# Side-chain changes in a minibinder against an anti-sigma factor antagonist

A lysine stands apart in the binding site of the target, an anti-sigma factor antagonist from Candidatus Cloacimonadota. It occupies a loop, whereas the rest of the site lies on helices that mix hydrophobic and polar side chains.

Target sequence: MDLDFKKDNDIGIIKISGRLVVSNAREFKENINKYIEQSRFLVLDLTDMDYIDSLGLGSLINCYKSITENDGDLYIAGLQSKPKTLFQITKAYLIFSIFDNVEEAIASLKQKIFSAVSQS

Starting binder sequence: MSLEELFKEFYEEYEKYMKKNPGDYVGFFRMIIKKFKKELKDDDKDLKEFLVVLDLILEVLEEQAQ

The predicted pose of the binder on its target:
Amino acid sequence: MDLDFKKDNDIGIIKISGRLVVSNAREFKENINKYIEQSRFLVLDLTDMDYIDSLGLGSLINCYKSITENDGDLYIAGLQSKPKTLFQITKAYLIFSIFDNVEEAIASLKQKIFSAVSQS
Amino acid sequence: MSLEELFKEFYEEYEKYMKKNPGDYVGFFRMIIKKFKKELKDDDKDLKEFLVVLDLILEVLEEQAQ
């Protein structure tokens, strides 16, 4: 598993490459906690994530819970067909906003942030 | 229970529950978690891991419902 972090203004973009599984879920959590301190609004780019197991999915849900507890949000982009099966089986789609690509996720999240500021 | 049997049972229970209780996701997760915990054996690693995920999903859904 490889992690890359980039910022686009107020949005942090985390790219997850390879496999997200029980054996690396702790390492994932430790790195994500650092990224959450840098941005409350995240896009997970899963374009190059080719596999996920149950505890890997649990780590994504914990990430979502952490960021929303701090009044942030997390969108998913580029979910591939093989990992998508676990999301479907568990009904994890009920939790996450999932987009076909990173650009769409960023655009939607920017719109949400702008709308929240405009209504204050 | 095999992983395939677990997924099939989860799907069938979801479809049955939602026909009678459309949109009640919290109720479904509470029911299915309770059911699977009764079926849990000490050495069933797959069911234990699946339950971890289901519990986390329920926690999020309960927060959204308040």

The 66-residue binder has three helices. Helices 1 and 2 meet the region around the loop lysine, target K91, while helix 3 runs from target L55 towards target K65 and I95. Each mutant is made from the template, the best binder so far, and target residues are always identified as such. All structures and outcomes here are computed rather than measured, with each predicted complex judged at its interface.

1. L6→I + F7→E + E15→Q + E39→Q ranks level with the starting template, which stays. Only position 7, in helix 1, holds a steady contact, and glutamate rests against target I89 as phenylalanine does. An aromatic ring seems unnecessary there.

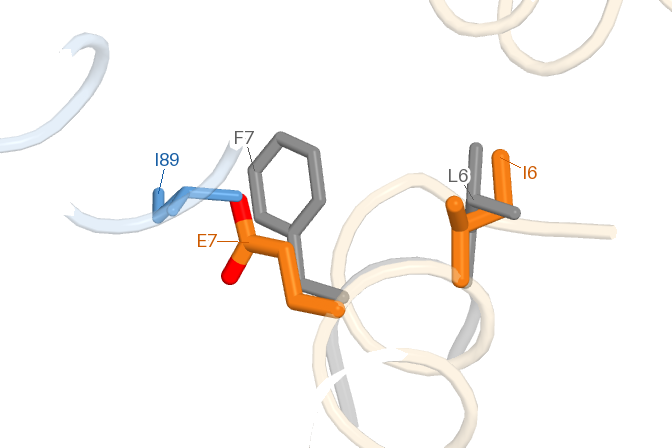
F7→E and L6→I with target I89, showing old side chains in gray, new ones in orange and target residues in blue. Here and below, any dashes link polar atoms that lie close in one sampled model; a bond that most other predictions lack is treated as absent in the text.

2. F29→I + E49→D + I57→W ranks far lower. In the template, F29 meets target K91, E49 meets target L55, and I57 nestles among target I61, T90, A92 and I95. The mutant cannot be placed reliably, so its contacts are unknown. Tryptophan may be too bulky for the space around position 57, although the other changes could contribute.

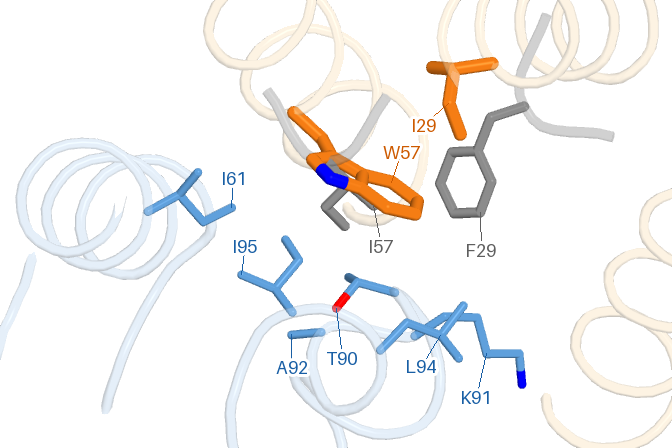
I57→W and F29→I with target I61, T90, K91, A92, L94 and I95.

3. With Y14→N + L56→F + E59→K + Q64→E, computed binding goes down sharply. No dependable complex emerges. The template sets Y14 against target K91 and L56 against target G58, I61 and N62, while E59 forms a salt bridge with target K65. Reversing that charge plausibly turns attraction into repulsion, but its effect cannot be separated from the rest.

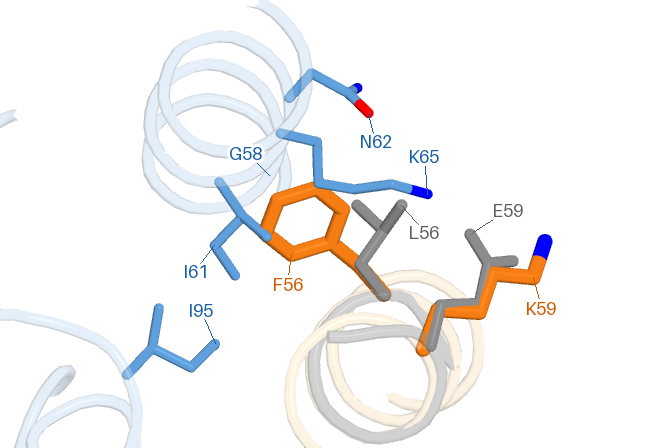
L56→F and E59→K, overlaid on the template's pose, with target G58, I61, N62 and K65.

4. Y14→F + E59→D + V60→I ranks lower. The contacts do not explain why: F14 still meets target K91, D59 keeps the salt bridge to target K65, and I60 lies against target Y64, K65 and I95 just as valine does.

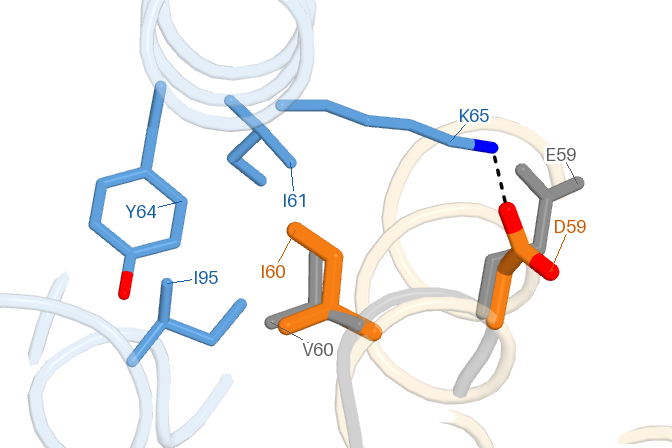
V60→I and E59→D with target I61, Y64, K65 and I95.

5. Computed binding goes up with L56→G + Q64→R, which becomes the template. Near the end of helix 3, Q64 only grazes the target, whereas arginine hydrogen-bonds to target Y64 and to the backbone of target L94 and I95, and also leans on the latter. Glycine gives up leucine's packing against target G58, I61 and N62. Arginine's reach and hydrogen-bond donors offer the likelier explanation, though removing bulk at position 56 may also help the helix settle.

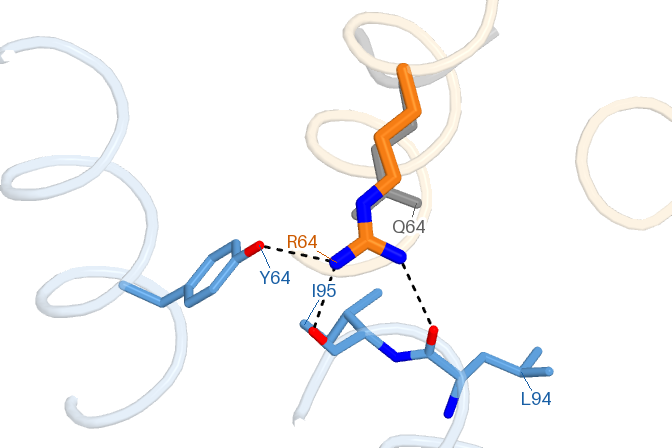
Q64→R with target Y64, L94 and I95.

6. F7→E + F10→H + I33→V + K48→A ranks far below the new template. In helix 1, F10 lies against target T90 and K91. Histidine keeps the threonine contact and hydrogen-bonds to the backbone of target I89, but loses the lysine. Because E7 retains its contact and positions 33 and 48 have no steady partner, the more polar ring at position 10 is the main suspect.

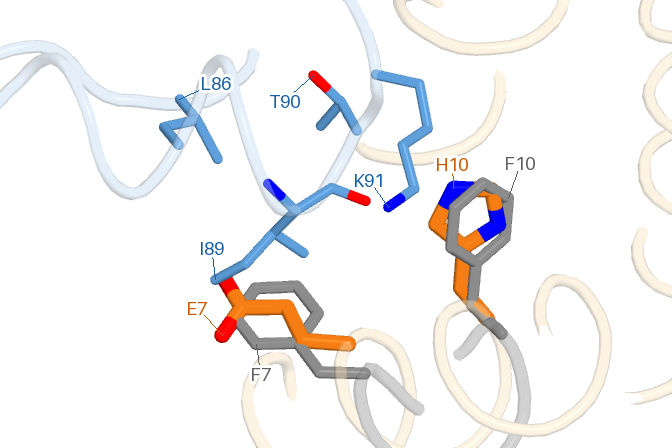
F10→H and F7→E with target L86, I89, T90 and K91.

7. For F10→H + Y14→F + L54→V + V60→I, computed binding goes down. Histidine now merely brushes target I89, T90 and K91, and the unchanged binder V52 loses target L55. The other changed positions keep their partners. Looser packing at position 10 may be responsible, although V60→I has also appeared in a lower-ranking mutant before.

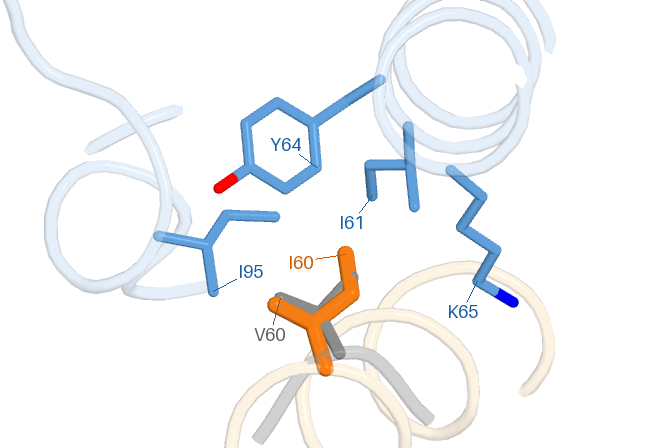
V60→I with target I61, Y64, K65 and I95.

8. E5→D + Y14→F + M18→I ranks higher, and all three changes in helix 1 are carried forward. The contacts offer no clear reason. Position 14 meets target K91 with or without its hydroxyl, positions 5 and 18 have no lasting contact, and binder F29 actually loses that lysine. The result does suggest that Y14→F alone does not account for mutants 4 and 7.

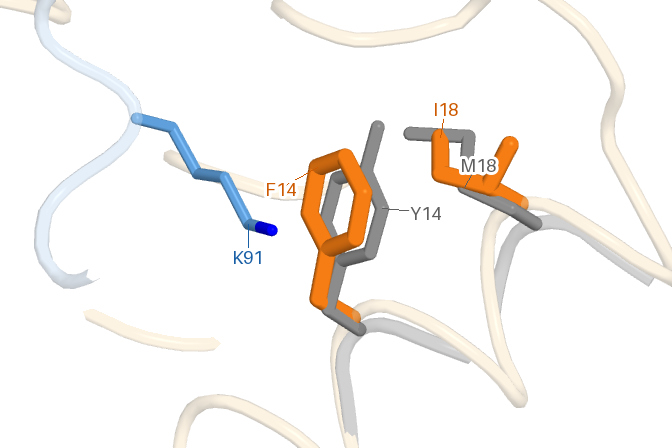
Y14→F and M18→I with target K91.

9. F10→I + L54→M + E59→M + V60→N ranks much lower, and its position on the target is uncertain. The changes remove the ring that meets target I89, T90 and K91, along with the acid that pairs with target K65. They also put a polar amide where valine sits against target Y64, K65 and I95. Any of these could undermine the interface.

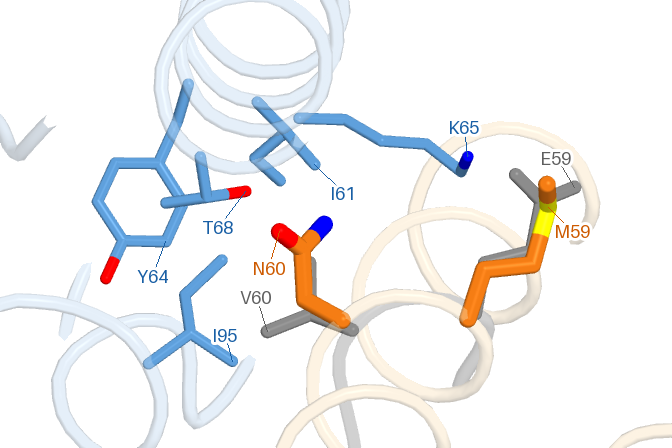
V60→N and E59→M with target I61, Y64, K65 and I95.

10. F7→E + Y11→E + E59→D + E63→K sends computed binding up and becomes the template. Y11 has no steady partner, but E11 forms a salt bridge with target K91, adding charge pairing to the aromatic packing around that lysine. D59 keeps its bridge to target K65 and also lies against it, K63 lightly touches target E69, and E7 stays on target I89. Better charge complementarity is a reasonable inference, though no change is isolated.

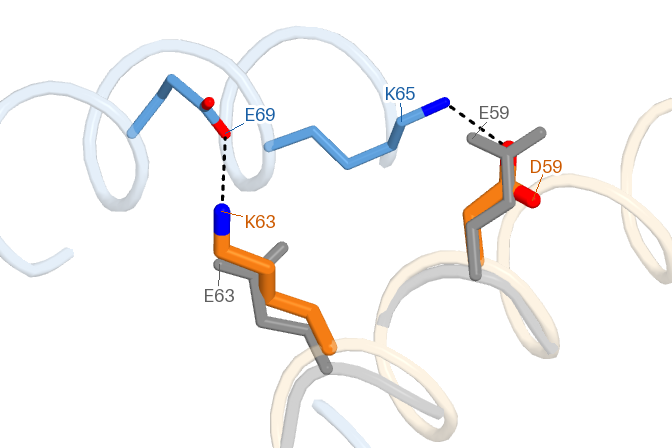
E59→D and E63→K with target K65 and E69.

11. Computed binding goes down steeply with F10→Y + F50→Y + L61→F. The new Y10 and Y50 hydrogen-bond to the backbone of target T90 and I89, respectively, and F61 reaches target L94 as well as I95. Meanwhile, binder I57 loses target T90, and binder R64 loses its bond to the backbone of target L94. The larger side chains may displace helix 3, and burying hydroxyls may cost more than their bonds return.

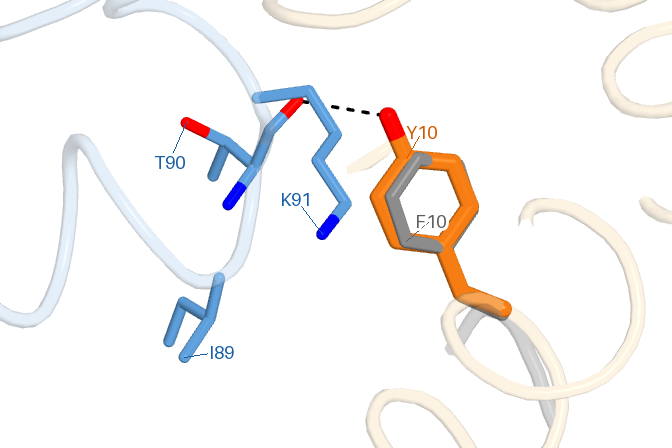
F10→Y with target I89, T90 and K91.

12. F14→M + E49→I + L54→M + R64→Y falls far down the ranking, with no trustworthy placement. The template relies on F14 for packing against target K91, and on E49 for a contact with target L55. Tyrosine is also unlikely to reproduce arginine's hydrogen bonds to target Y64, L94 and I95, but the cause remains unresolved.

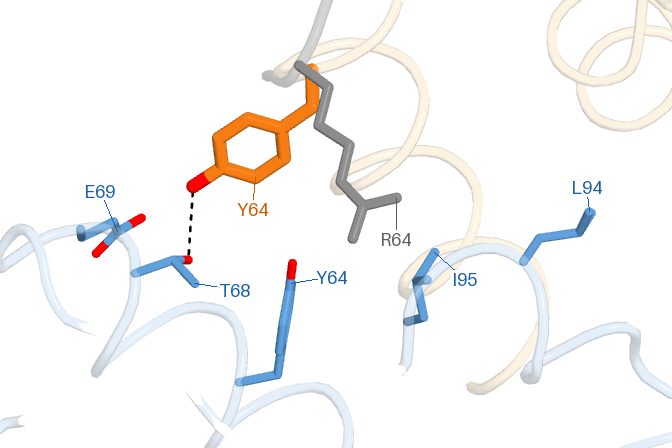
R64→Y with target Y64, T68, E69, L94 and I95.

13. S2→N + E4→A leaves computed binding essentially unchanged, and the template stands. These positions, in the opening loop and helix 1, make no steady contact before or after, which probably explains their tolerance.

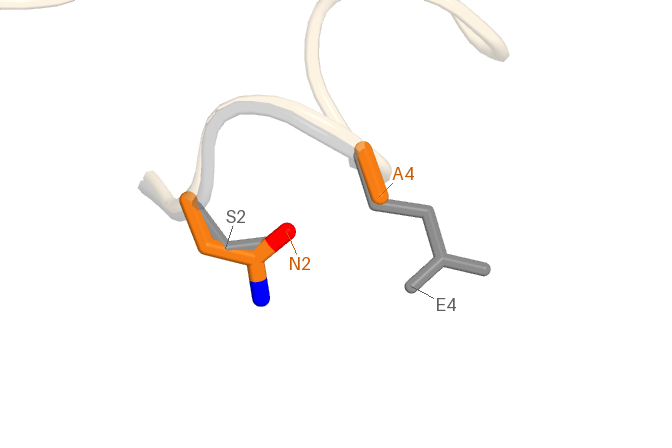
S2→N and E4→A, with no target residue near enough to draw.

14. E11→Y + E49→K + V53→A ranks far lower. Tyrosine forfeits the salt bridge to target K91, and K49 only skims the area around target L55, where glutamate packs. Valine spans target S54, L57 and T90, but alanine reaches only the leucine. Gains elsewhere, such as binder F29 meeting target K91, apparently fail to offset the weakened contacts of helices 1 and 3.

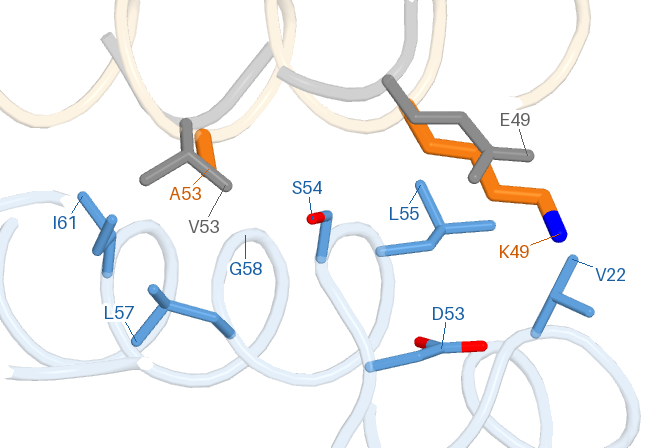
V53→A and E49→K with target V22, D53, S54, L55 and L57.

15. With F29→D + E49→M + V53→Y, computed binding goes far down and the complex is poorly defined. Aspartate puts a charge where the ring of F29, in helix 2, meets hydrophobic target L94. Tyrosine may overfill valine's space among target S54, L57 and T90. Together with mutant 14, this hints at a narrow size preference at position 53, although both mutants also replace E49.

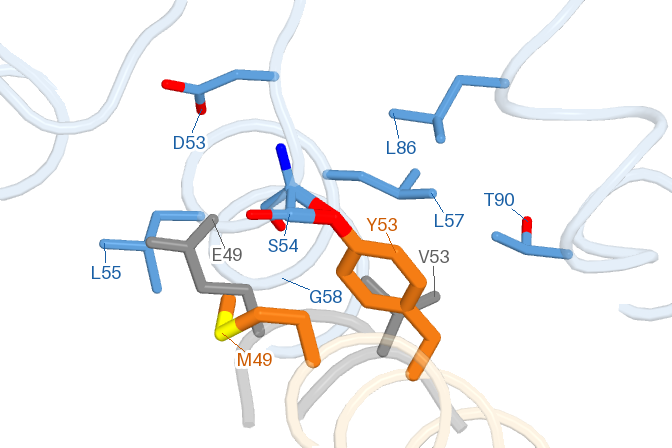
V53→Y and E49→M with target S54, L55, L57 and T90.

16. L6→I + I33→V ranks about the same and is not kept. Neither position engages the target steadily in either form. Binder F29 regains its contact with target K91, without an evident benefit.

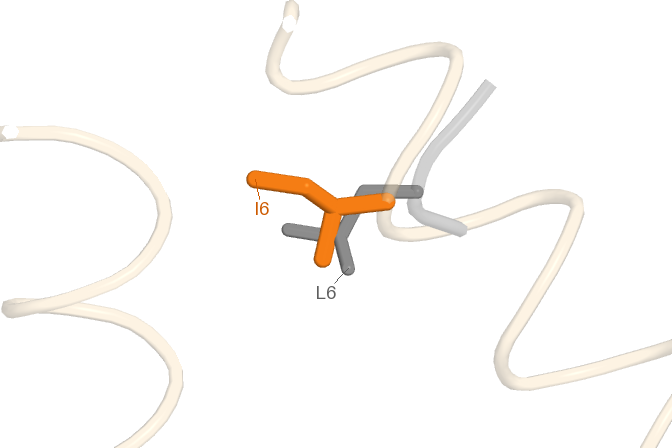
L6→I, with no target residue within drawing distance.

17. I57→T + D59→Q ranks lower. Isoleucine fits against target T90, A92 and I95, whereas the smaller, polar threonine makes only glancing contact with target I61 and I95. Glutamine stays against target K65 but exchanges the salt bridge for a hydrogen bond. Reduced hydrophobic burial and lost charge pairing are both plausible costs.

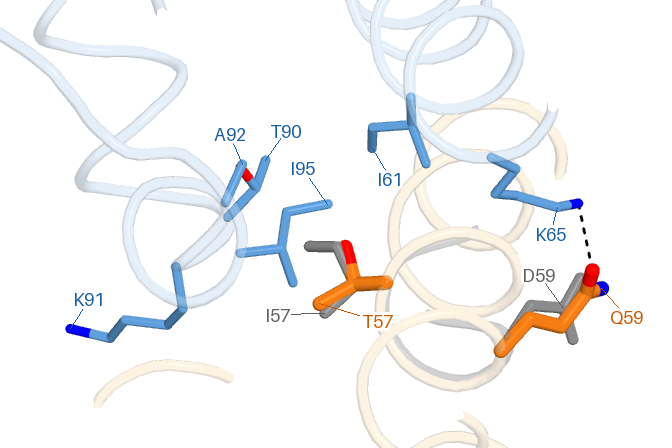
I57→T and D59→Q with target I61, K65, T90, A92 and I95.

18. Computed binding holds roughly steady with S2→N + L54→A, so the template remains. L54 scarcely reaches target T90, and alanine has no steady contact. Binder F29 also loses target L94, suggesting that neither contact is essential here.

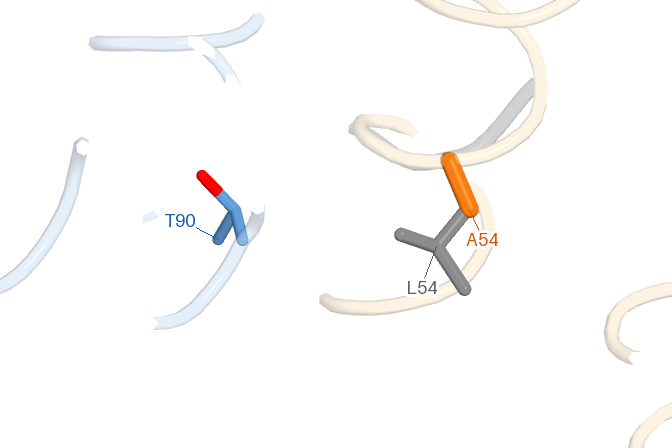
L54→A with target T90.

The best design is mutant 10, which ranks far higher than the start. It carries E5→D + F7→E + Y11→E + Y14→F + M18→I + L56→G + E59→D + E63→K + Q64→R, and its interface is predicted with confidence.

Final binder sequence: MSLEDLEKEFEEEFEKYIKKNPGDYVGFFRMIIKKFKKELKDDDKDLKEFLVVLDGILDVLEKRAQ

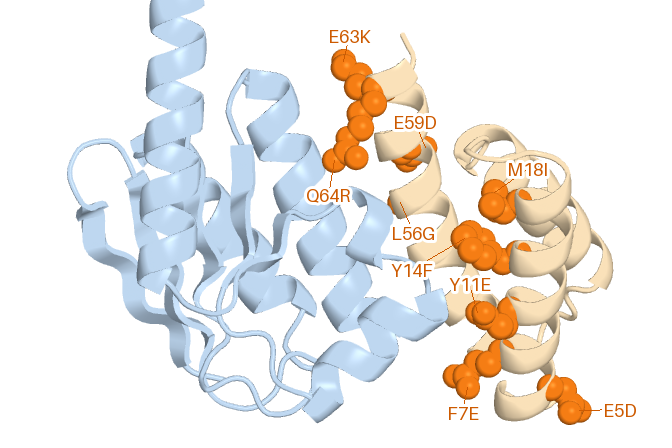
The final complex, with the target in pale blue, the binder in pale orange and side chains that differ from the start as orange spheres.

Against this target, the predictions favor a closely fitted hydrophobic face on helix 3: F50 against target I89 and T90, V53 beside target L57, and I57, V60 and L61 around target I95. At the loop, they favor phenylalanines at binder positions 10 and 14 against target K91, with an acid at position 11 to meet its charge. Further along the site, they favor an acid at position 59 for target K65, and arginine at position 64 to hydrogen-bond with target Y64 and the nearby backbone. Glycine is accommodated at position 56, and positions 2, 4, 6, 7, 33 and 54 tolerate some variation.

Since the changes come in groups, these preferences remain inferences. On that basis, the predictions disfavor polar rings at binder position 10, much larger or smaller residues at 53 and 57, isoleucine or asparagine at 60, replacement of E49 or R64, and loss of the acids facing the target's lysines. They tend to favor a new hydrogen bond only where the packing around it is preserved.